# Tuning a nanobody against a PRC-barrel protein

The target was a PRC-barrel domain-containing protein from Anaerolineales, possibly a single domain of it.

Target sequence: MFHQLFYRQRPRNENALTMLRDKKLRRGTAVWTADGHDIGHALRLHHRQNDVNPDLKLYGSYLELFSIPFGGATYIPTDFIRDYDPADNKLLLSVTLKDIAKETWNRMPLFIAHRQTTIEPLA

Starting nanobody, numbered sequentially rather than by an antibody scheme: QVQLQESGGGLVQAGGSLRLTCALSERTFSIAFMGWFRQPPGKEREFVASLFLDSGITHYTDSVKGRFTISRDNAENTLYLQMNSLKTEDTAVYYCAAFIDNPDDPFNTEFYWGQGTQVTVSS

Folding the sequences together gives this model.
């Protein structure tokens, strides 16, 4: 029971969000995968509202970026942001290009399409 | 509503230069970034360069870094791609693109494409 509830919806990764806000992540920052691909440019953050269906496997916050390999908007959970260096203007992910395709993060999540998020603009 | 028109393509010898121009039909405060993409013969469309209008941040694909420069003329609502040291691999139809970010409706974003201009690099 407790283990099952712990995995339904993931809590927001507050460490990544705090880092991004403290370092003032800029709109247009290059986003790089763990396997060395520049997959696009950061656009904004989406924070899931609490009333979204709790049985869905969703993350608390997503970085929206324009993705070059996927040709459109891509939504990466902030849980998978490894590092951001403002001097290099580069954001590093902990996931690969294949991981993103496998998770279908190259598609807009339904709760975002249904406007069940709070949008946070980037600096 | 937003219309993009490319010009400046043509036939050029390897090692030569071209400057592509992208004219906007009207200026709008909702354009988040503009960029250049290309489609080589028999291949998928690929990213070349982008410029975020508010931050000035630029991106380049690795194969063009140091050879291509994206820039904007604020007075003429014009995006440029200066292409130097051209290679036969740069042969493609080049497209201008704009990402529209509506600040009054942040869930309503659109990506607009021009008609393309042919660049042919001969050896």
């Amino acid at each position: 029971m407790f283990h099952q509830l712990f995995y339904r919806q993931r809590p927001r990764n507050e460490n990544a969000l705090t880092m991004l806000r403290d370092k003032k992540l800029r709109r247009g920052t290059a986003v790089w995968t763990a396997d060395g691909h520049d997959i696009g440019h950061a656009l904004r953050l989406h924070h899931r509202q609490n009333d979204v269906n709790p049985d869905l496997k969703l993350y608390g916050s997503y970085l929206e970026l324009f993705s070059i390999p996927f040709g459109g908007a891509t939504y990466i959970p902030t849980d998978f942001i490894r590092d951001y260096d403002p001097a290099d203007n580069k954001l590093l992910l902990s996931v690969t290009l294949k991981d993103i395709a496998k998770e279908t993060w190259n598609r807009m999540p339904l709760f975002i399409a249904h406007r069940q998020t709070t949008i946070e603009p980037l600096a | 509503q937003v219309q993009l028109q490319e010009s400046g393509g043509g036939l050029v010898q390897a090692g030569g230069s071209l400057r592509l121009t992208c004219a906007l039909s009207e200026r709008t405060f909702s354009i988040a970034f503009m960029g250049w993409f290309r489609q080589p013969p028999g291949k998928e469309r690929e990213f070349v360069a982008s410029l975020f209008l508010d931050s000035g941040i630029t991106h380049y694909t690795d194969s063009v870094k140091g050879r291509f420069t994206i820039s904007r003329d604020n007075a003429e609502n014009t995006l440029y791609l200066q292409m130097n040291s051209l290679k036969t691999e740069d042969t493609a139809v080049y497209y201008c693109a704009a990402f529209i970010d509506n600040p009054d409706d942040p869930f309503n974003t659109e990506f607009y494409w021009g008609q393309g201009t042919q660049v042919t690099v001969s050896s």

Every structure and every effect on binding described here was computed by a prediction model, not measured.

## CDR2, CDR3 and the target's R27

F52W+S55Y+D101W reduced predicted binding, and the starting design remained the parent sequence. The binder's F52 had rested against target R27, G28, H41 and L43, S55 had grazed R26 and R27, and D101 had formed salt bridges with R27 and R44. The mutant could not be placed reliably. Tryptophan cannot replace a carboxylate's charge, though the added bulk in CDR2 may also have mattered.

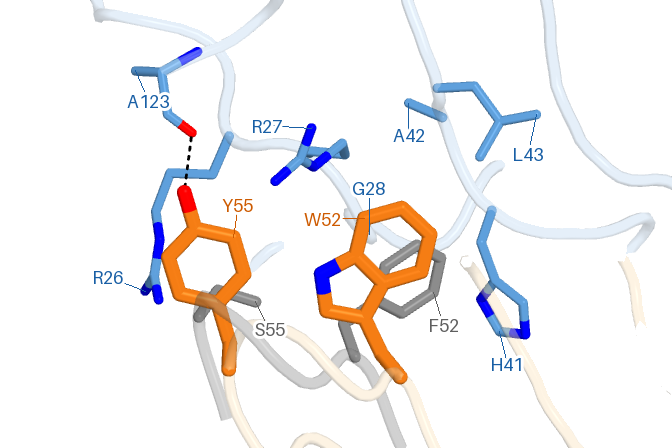
F52W and S55Y near target R26, R27, G28, H41 and L43, with old side chains in gray, new ones in orange and target residues in blue. Throughout, dashed lines are the polar contacts of just the one model drawn; the text goes by what most predictions agree on, which may be fewer bonds.

F52R+S55L+D101S also ranked lower, gave no dependable pose and was dropped. It removed the same aromatic ring and negative charge, this time putting an arginine where F52 had touched the target's R27. Repulsion was plausible, but the three changes could not be separated.

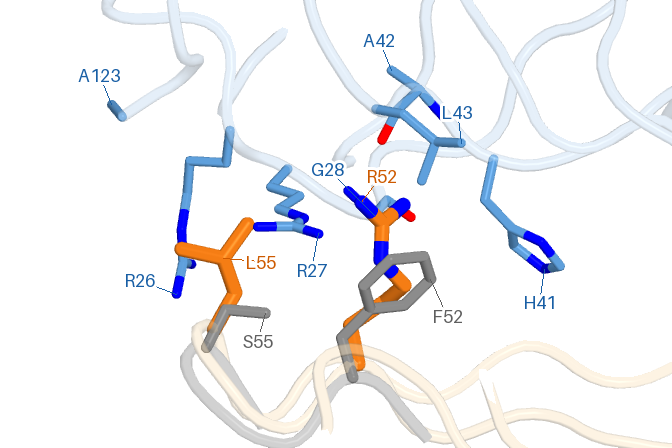
F52R and S55L, overlaid on the parent's pose, near target R26, R27, G28, H41 and L43.

D54L+S55V+I57V improved predicted binding and became the parent sequence. D54 had only brushed target R27, whereas leucine packed against it, a reminder that arginine offers a hydrocarbon stem as well as a charge. V55 made only glancing contact, and V57 lost the isoleucine's hold on target R26 and G28.

The whole binder also shifted. Its F33 reached target I68, F99 reached F66, and D101 gained a backbone hydrogen bond to R27, while a few contacts disappeared, including H59's hydrogen bond to G28. The gain may have come from this reseating as much as from any one side chain.

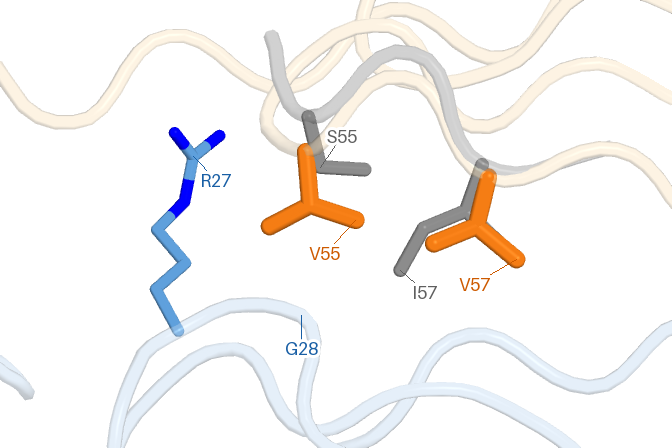
S55V and I57V near target R27 and G28, with the old binder overlaid on the new pose.

P103E left predicted binding essentially unchanged and was not kept. The glutamate preserved the proline's packing on target R27 and added a salt bridge. That arginine was already paired with the binder's D101, so a second acid may have had little to add.

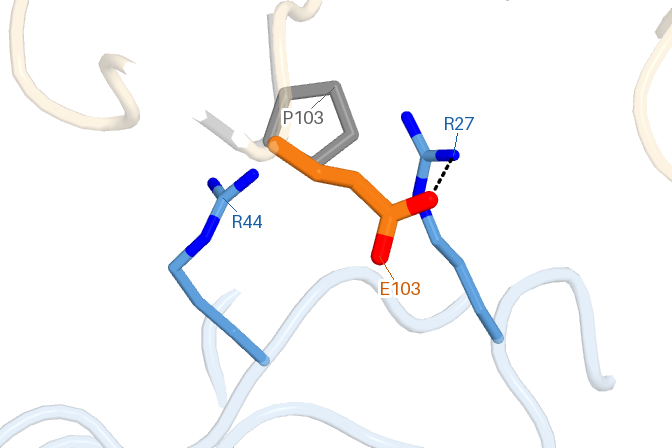
P103E beside target R27 and R44.

With H59R+D101T, computed binding went down sharply, and the parent sequence stayed. The binder's H59 had lightly touched target D38 and H41, while D101 had bridged R27 and R44 despite the like charge of E64 nearby. No trustworthy pose emerged. All three mutants lacking D101 had now lost their pose, which pointed to its charge, although each carried other changes.

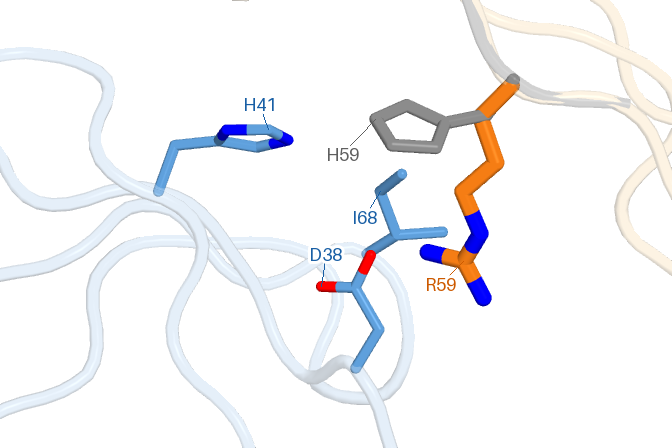
H59R, overlaid on the parent's pose, near target D38, H41 and I68.

## CDR3 and the target's F66 and R115

T109S ranked higher and was carried forward. Threonine had skimmed target R44 and E64, and serine skimmed only R44, so the local contacts did not explain the gain. Elsewhere, the binder's F111 reached target G71 and G72, and F52 took over from F47 against I68. Removing a methyl group may have let CDR3 settle differently.

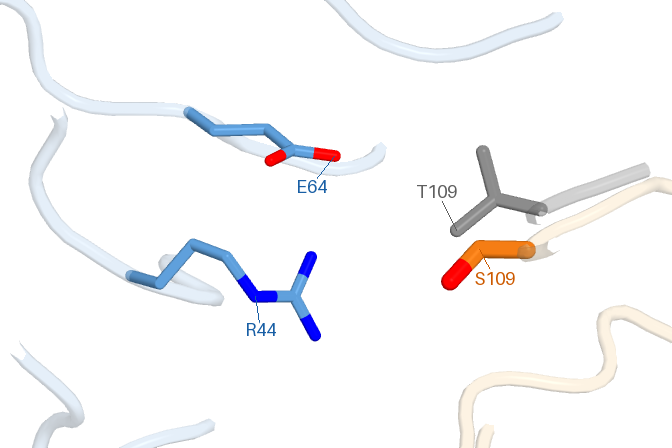
T109S beside target R44 and E64.

P106L+F107I+F111Y ranked far lower and was discarded. It disturbed three CDR3 packing sites at once: P106 on target R44 and I119, F107 on I112, R115, T117 and I119, and F111 on F66, G71 and G72. With no reliable pose to inspect, an altered loop shape and a poorly accommodated tyrosine hydroxyl both remained possible causes.

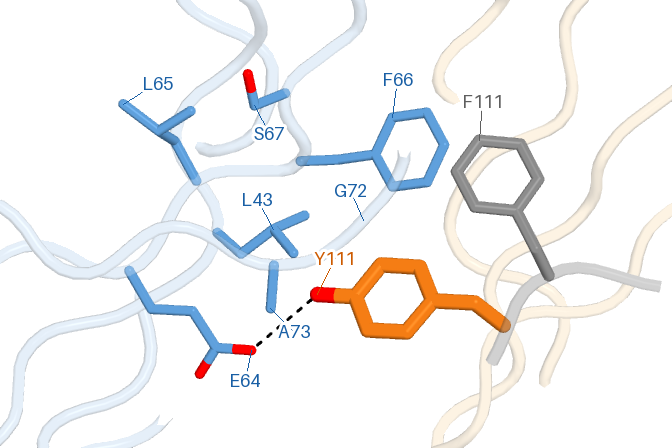
F111Y among target L43, E64, F66, G72 and A73.

For P103E+F107P, computed binding went up, making this the new parent sequence. E103 again formed a salt bridge with target R27. P107 kept contact with I112 and R115 but traded T117 and I119 for M108 and A113. Nearby, the binder's D105 paired with target R115 and P106 reached H46, while F111 let go of the two glycines.

Because P103E alone had been neutral in an earlier parent, F107P was the likelier contributor. Two consecutive prolines could have stiffened the loop in a shape that suited this patch.

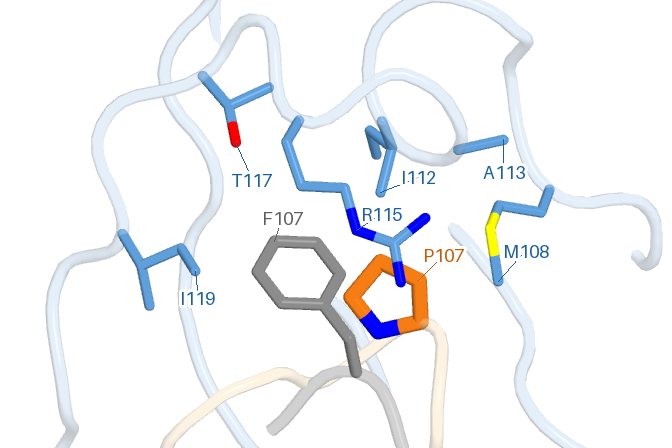
F107P against target M108, I112, A113, R115, T117 and I119.

F99P greatly reduced predicted binding and was not adopted. The binder's F99 had packed against target F66, and without it the complex could no longer be modelled with confidence. Proline removed both an aromatic ring and a backbone NH at the base of CDR3, so packing, loop geometry or both may have suffered.

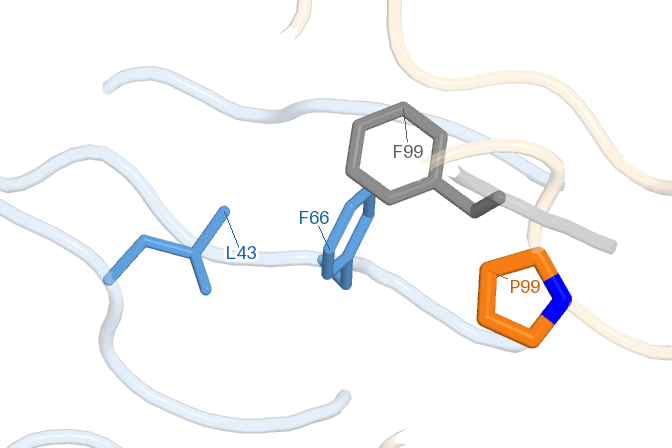
F99P near target L43 and F66.

## The loops around the target's R27, H41 and R115

S50M+L54Q ranked below the parent sequence, which was retained. Methionine turned a faint contact with target I68 into real packing, and glutamine added a hydrogen bond to R27 while still lying against it. However, the binder lost F33's contact with I68, V55's with G28 and E103's salt bridge to R27. The new side chains seemed to displace existing interactions rather than add to them.

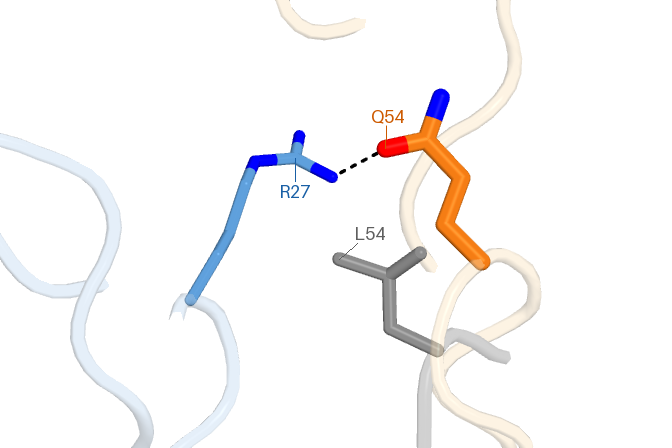
L54Q beside target R27.

Computed binding fell steeply with E103D+D105W, so neither change was kept. The shorter aspartate made no steady contact where glutamate had reached target R27. W105 packed on R115 and I119 and hydrogen-bonded to the backbone of A113, but gave up the salt bridge to R115. The pose shifted, bringing the binder's F99 against target G72 and A73 and pulling P106 off R44, H46 and I119. The new packing apparently could not repay those losses.

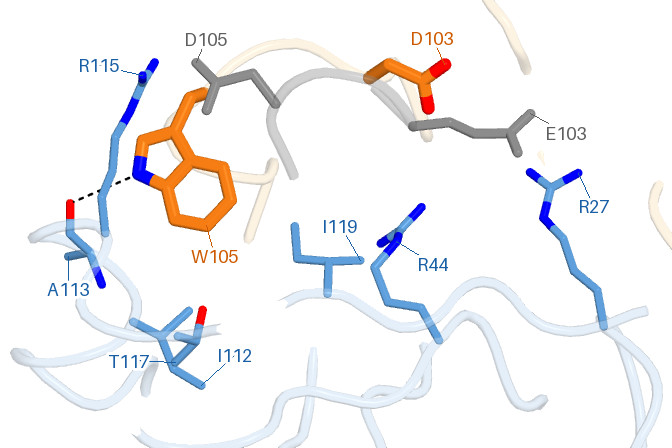
E103D and D105W with target R27, R44, I112, A113, R115 and I119.

V55Y+H59Y ranked much lower and was set aside. Locally it looked attractive: Y55 lay on target R26 and R27 where valine had touched G28, and Y59 packed on D38 and H41, with a hydrogen bond to the latter. But the binder's F33 swapped target I68 for H41, and E103 lost its salt bridge to R27. The two large rings may have nudged their neighbors out of better positions.

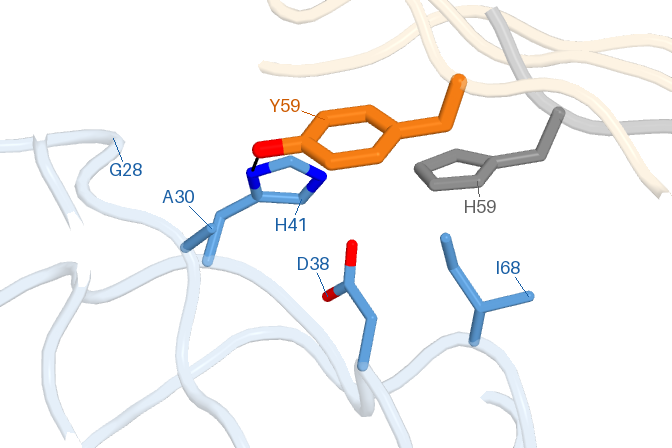
H59Y near target G28, A30, D38, H41 and I68.

Predicted binding was heavily reduced by V55T+H59D+P107M, leaving the parent sequence in place. T55 only grazed target G28, and D59 lost the histidine's light contacts with D38 and H41, perhaps repelled by D38. M107 touched the same four residues as proline, yet the binder's P106 left target H46 and its N108 lost a hydrogen bond to R115. That would fit a role for P107 in shaping the loop, though this mutant did not isolate it.

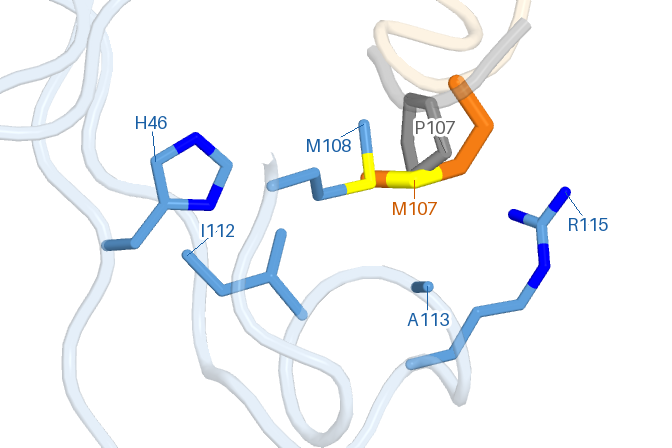
P107M against target H46, M108, I112, A113 and R115.

## The aromatic cluster around the target's F66

A32Y+F99I sent computed binding far down and was dropped. The binder's A32 in CDR1 had just reached target R27, and F99 had leaned on F66. The mutant had no dependable pose. As with proline at 99, the missing ring was a suspect, but so was crowding from the new tyrosine.

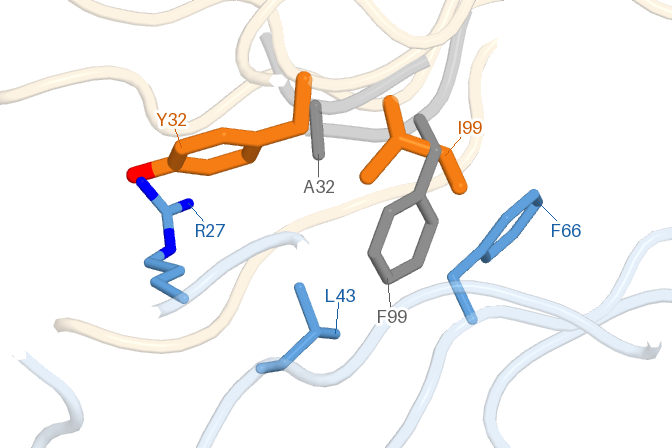
A32Y and F99I, overlaid on the parent's pose, near target R27, L43 and F66.

F33L+F52G ranked far below the parent sequence and went no further. The binder's F33 had covered target F66 and I68, while leucine touched H41 and F66 instead. Glycine at 52 gave up all of the ring's contacts with H41, F66 and I68. With both phenylalanines gone, this largely hydrophobic patch was probably left poorly covered.

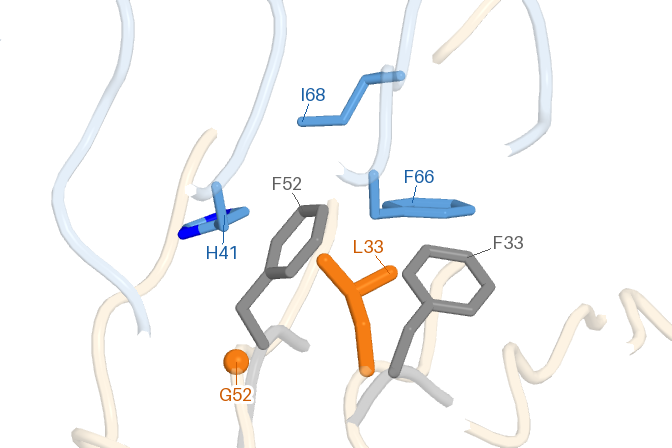
F33L and F52G facing target H41, F66 and I68.

Predicted binding was improved by F99Y+F111L, which became the parent sequence. Both binder positions packed on target F66 before and after, so the contacts offered no clear explanation. Tyrosine preserved the ring at 99, and a smaller leucine at 111 may have let the pair fit more comfortably around F66.

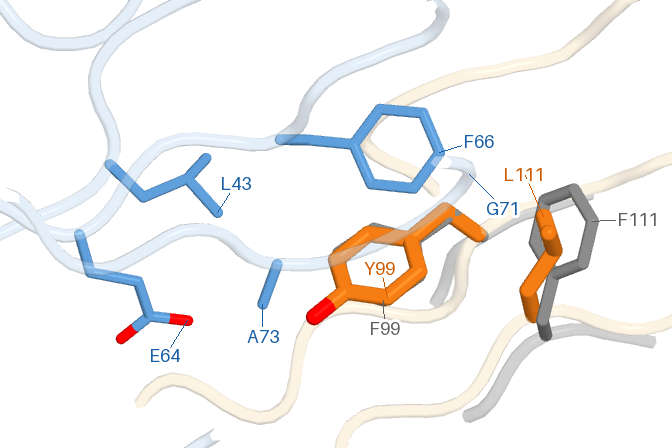
F99Y and F111L around target F66, with L43, E64, G71 and A73 nearby.

Y99F+L111V ranked lower, so Y99 and L111 stayed. Both new residues still touched target F66, and F99 also reached L43, but the binder's V57 lost contact with H41. Valine may have been too short to pack as snugly as leucine, or the tyrosine hydroxyl may have mattered.

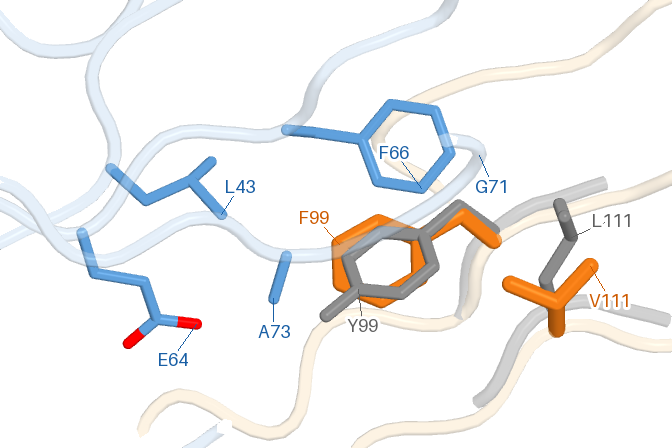
Y99F and L111V around target F66, with L43, E64, G71 and A73 nearby.

With F52M+L54V+P107Y, predicted binding was strongly reduced, and the parent sequence was kept. M52 held target H41 but lost F66 and I68, and V54 barely reached R27, where leucine had packed on both R27 and G28. Y107 exchanged target M108 and A113 for I119 and hydrogen bonds to T117. The binder's Y99 gained a hydrogen bond to E64, while E103 stopped packing on R27. The extra polar contacts did not appear to offset the thinner packing.

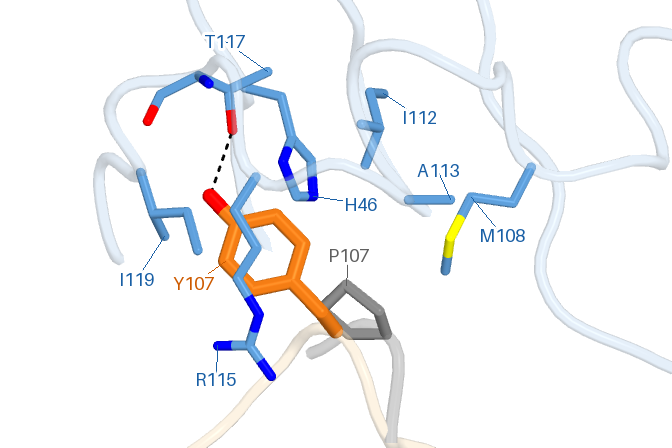
P107Y among target H46, M108, I112, A113, R115, T117 and I119.

## What this target wants from a binder

The best design combined D54L+S55V+I57V, T109S, P103E+F107P and F99Y+F111L. It ranked far higher than the starting nanobody and had a confidently predicted interface.

Final sequence: QVQLQESGGGLVQAGGSLRLTCALSERTFSIAFMGWFRQPPGKEREFVASLFLLVGVTHYTDSVKGRFTISRDNAENTLYLQMNSLKTEDTAVYYCAAYIDNEDDPPNSELYWGQGTQVTVSS

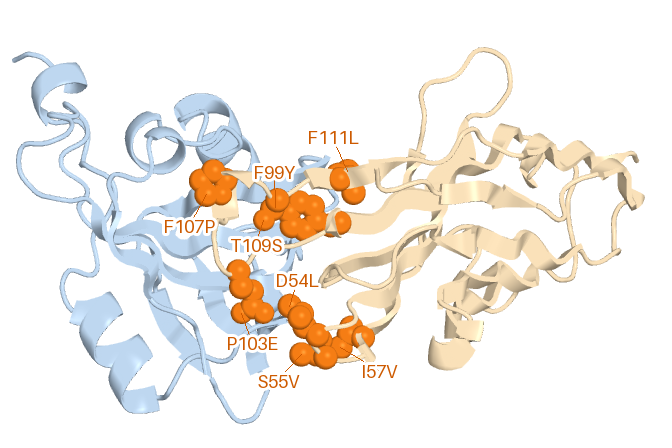
The final complex, with the target in pale blue, the binder in pale orange and side chains that differ from the start as orange spheres.

The predictions favored a hydrophobic cluster on the target's F66, I68 and H41, built from binder F33, F47 and F52, an aromatic ring at 99 and leucine at 111. Beside it, they favored leucine at 54 against target R27, compact valines at 55 and 57, and histidine at 59, which ended up hydrogen-bonded to H41.

The target's arginines were best met by acids: binder D101 for R27 and R44, and D105 for R115, backed by a hydrogen bond from N108. E103 also paired with R27, though it brought no computed gain alone. The binder's P106 and P107 covered the patch formed by target H46, M108, I112, A113 and I119, and serine was preferred to threonine at 109.

The predictions argued against removing the rings at binder positions 52 and 99, neutralizing D101 or D105, replacing H59 or either proline, and putting bulky residues at 55. Most of those warnings came from combined changes, so they apply less certainly to any single position. Extra hydrogen bonds or packing were generally not favored when they came at the cost of contacts already in place.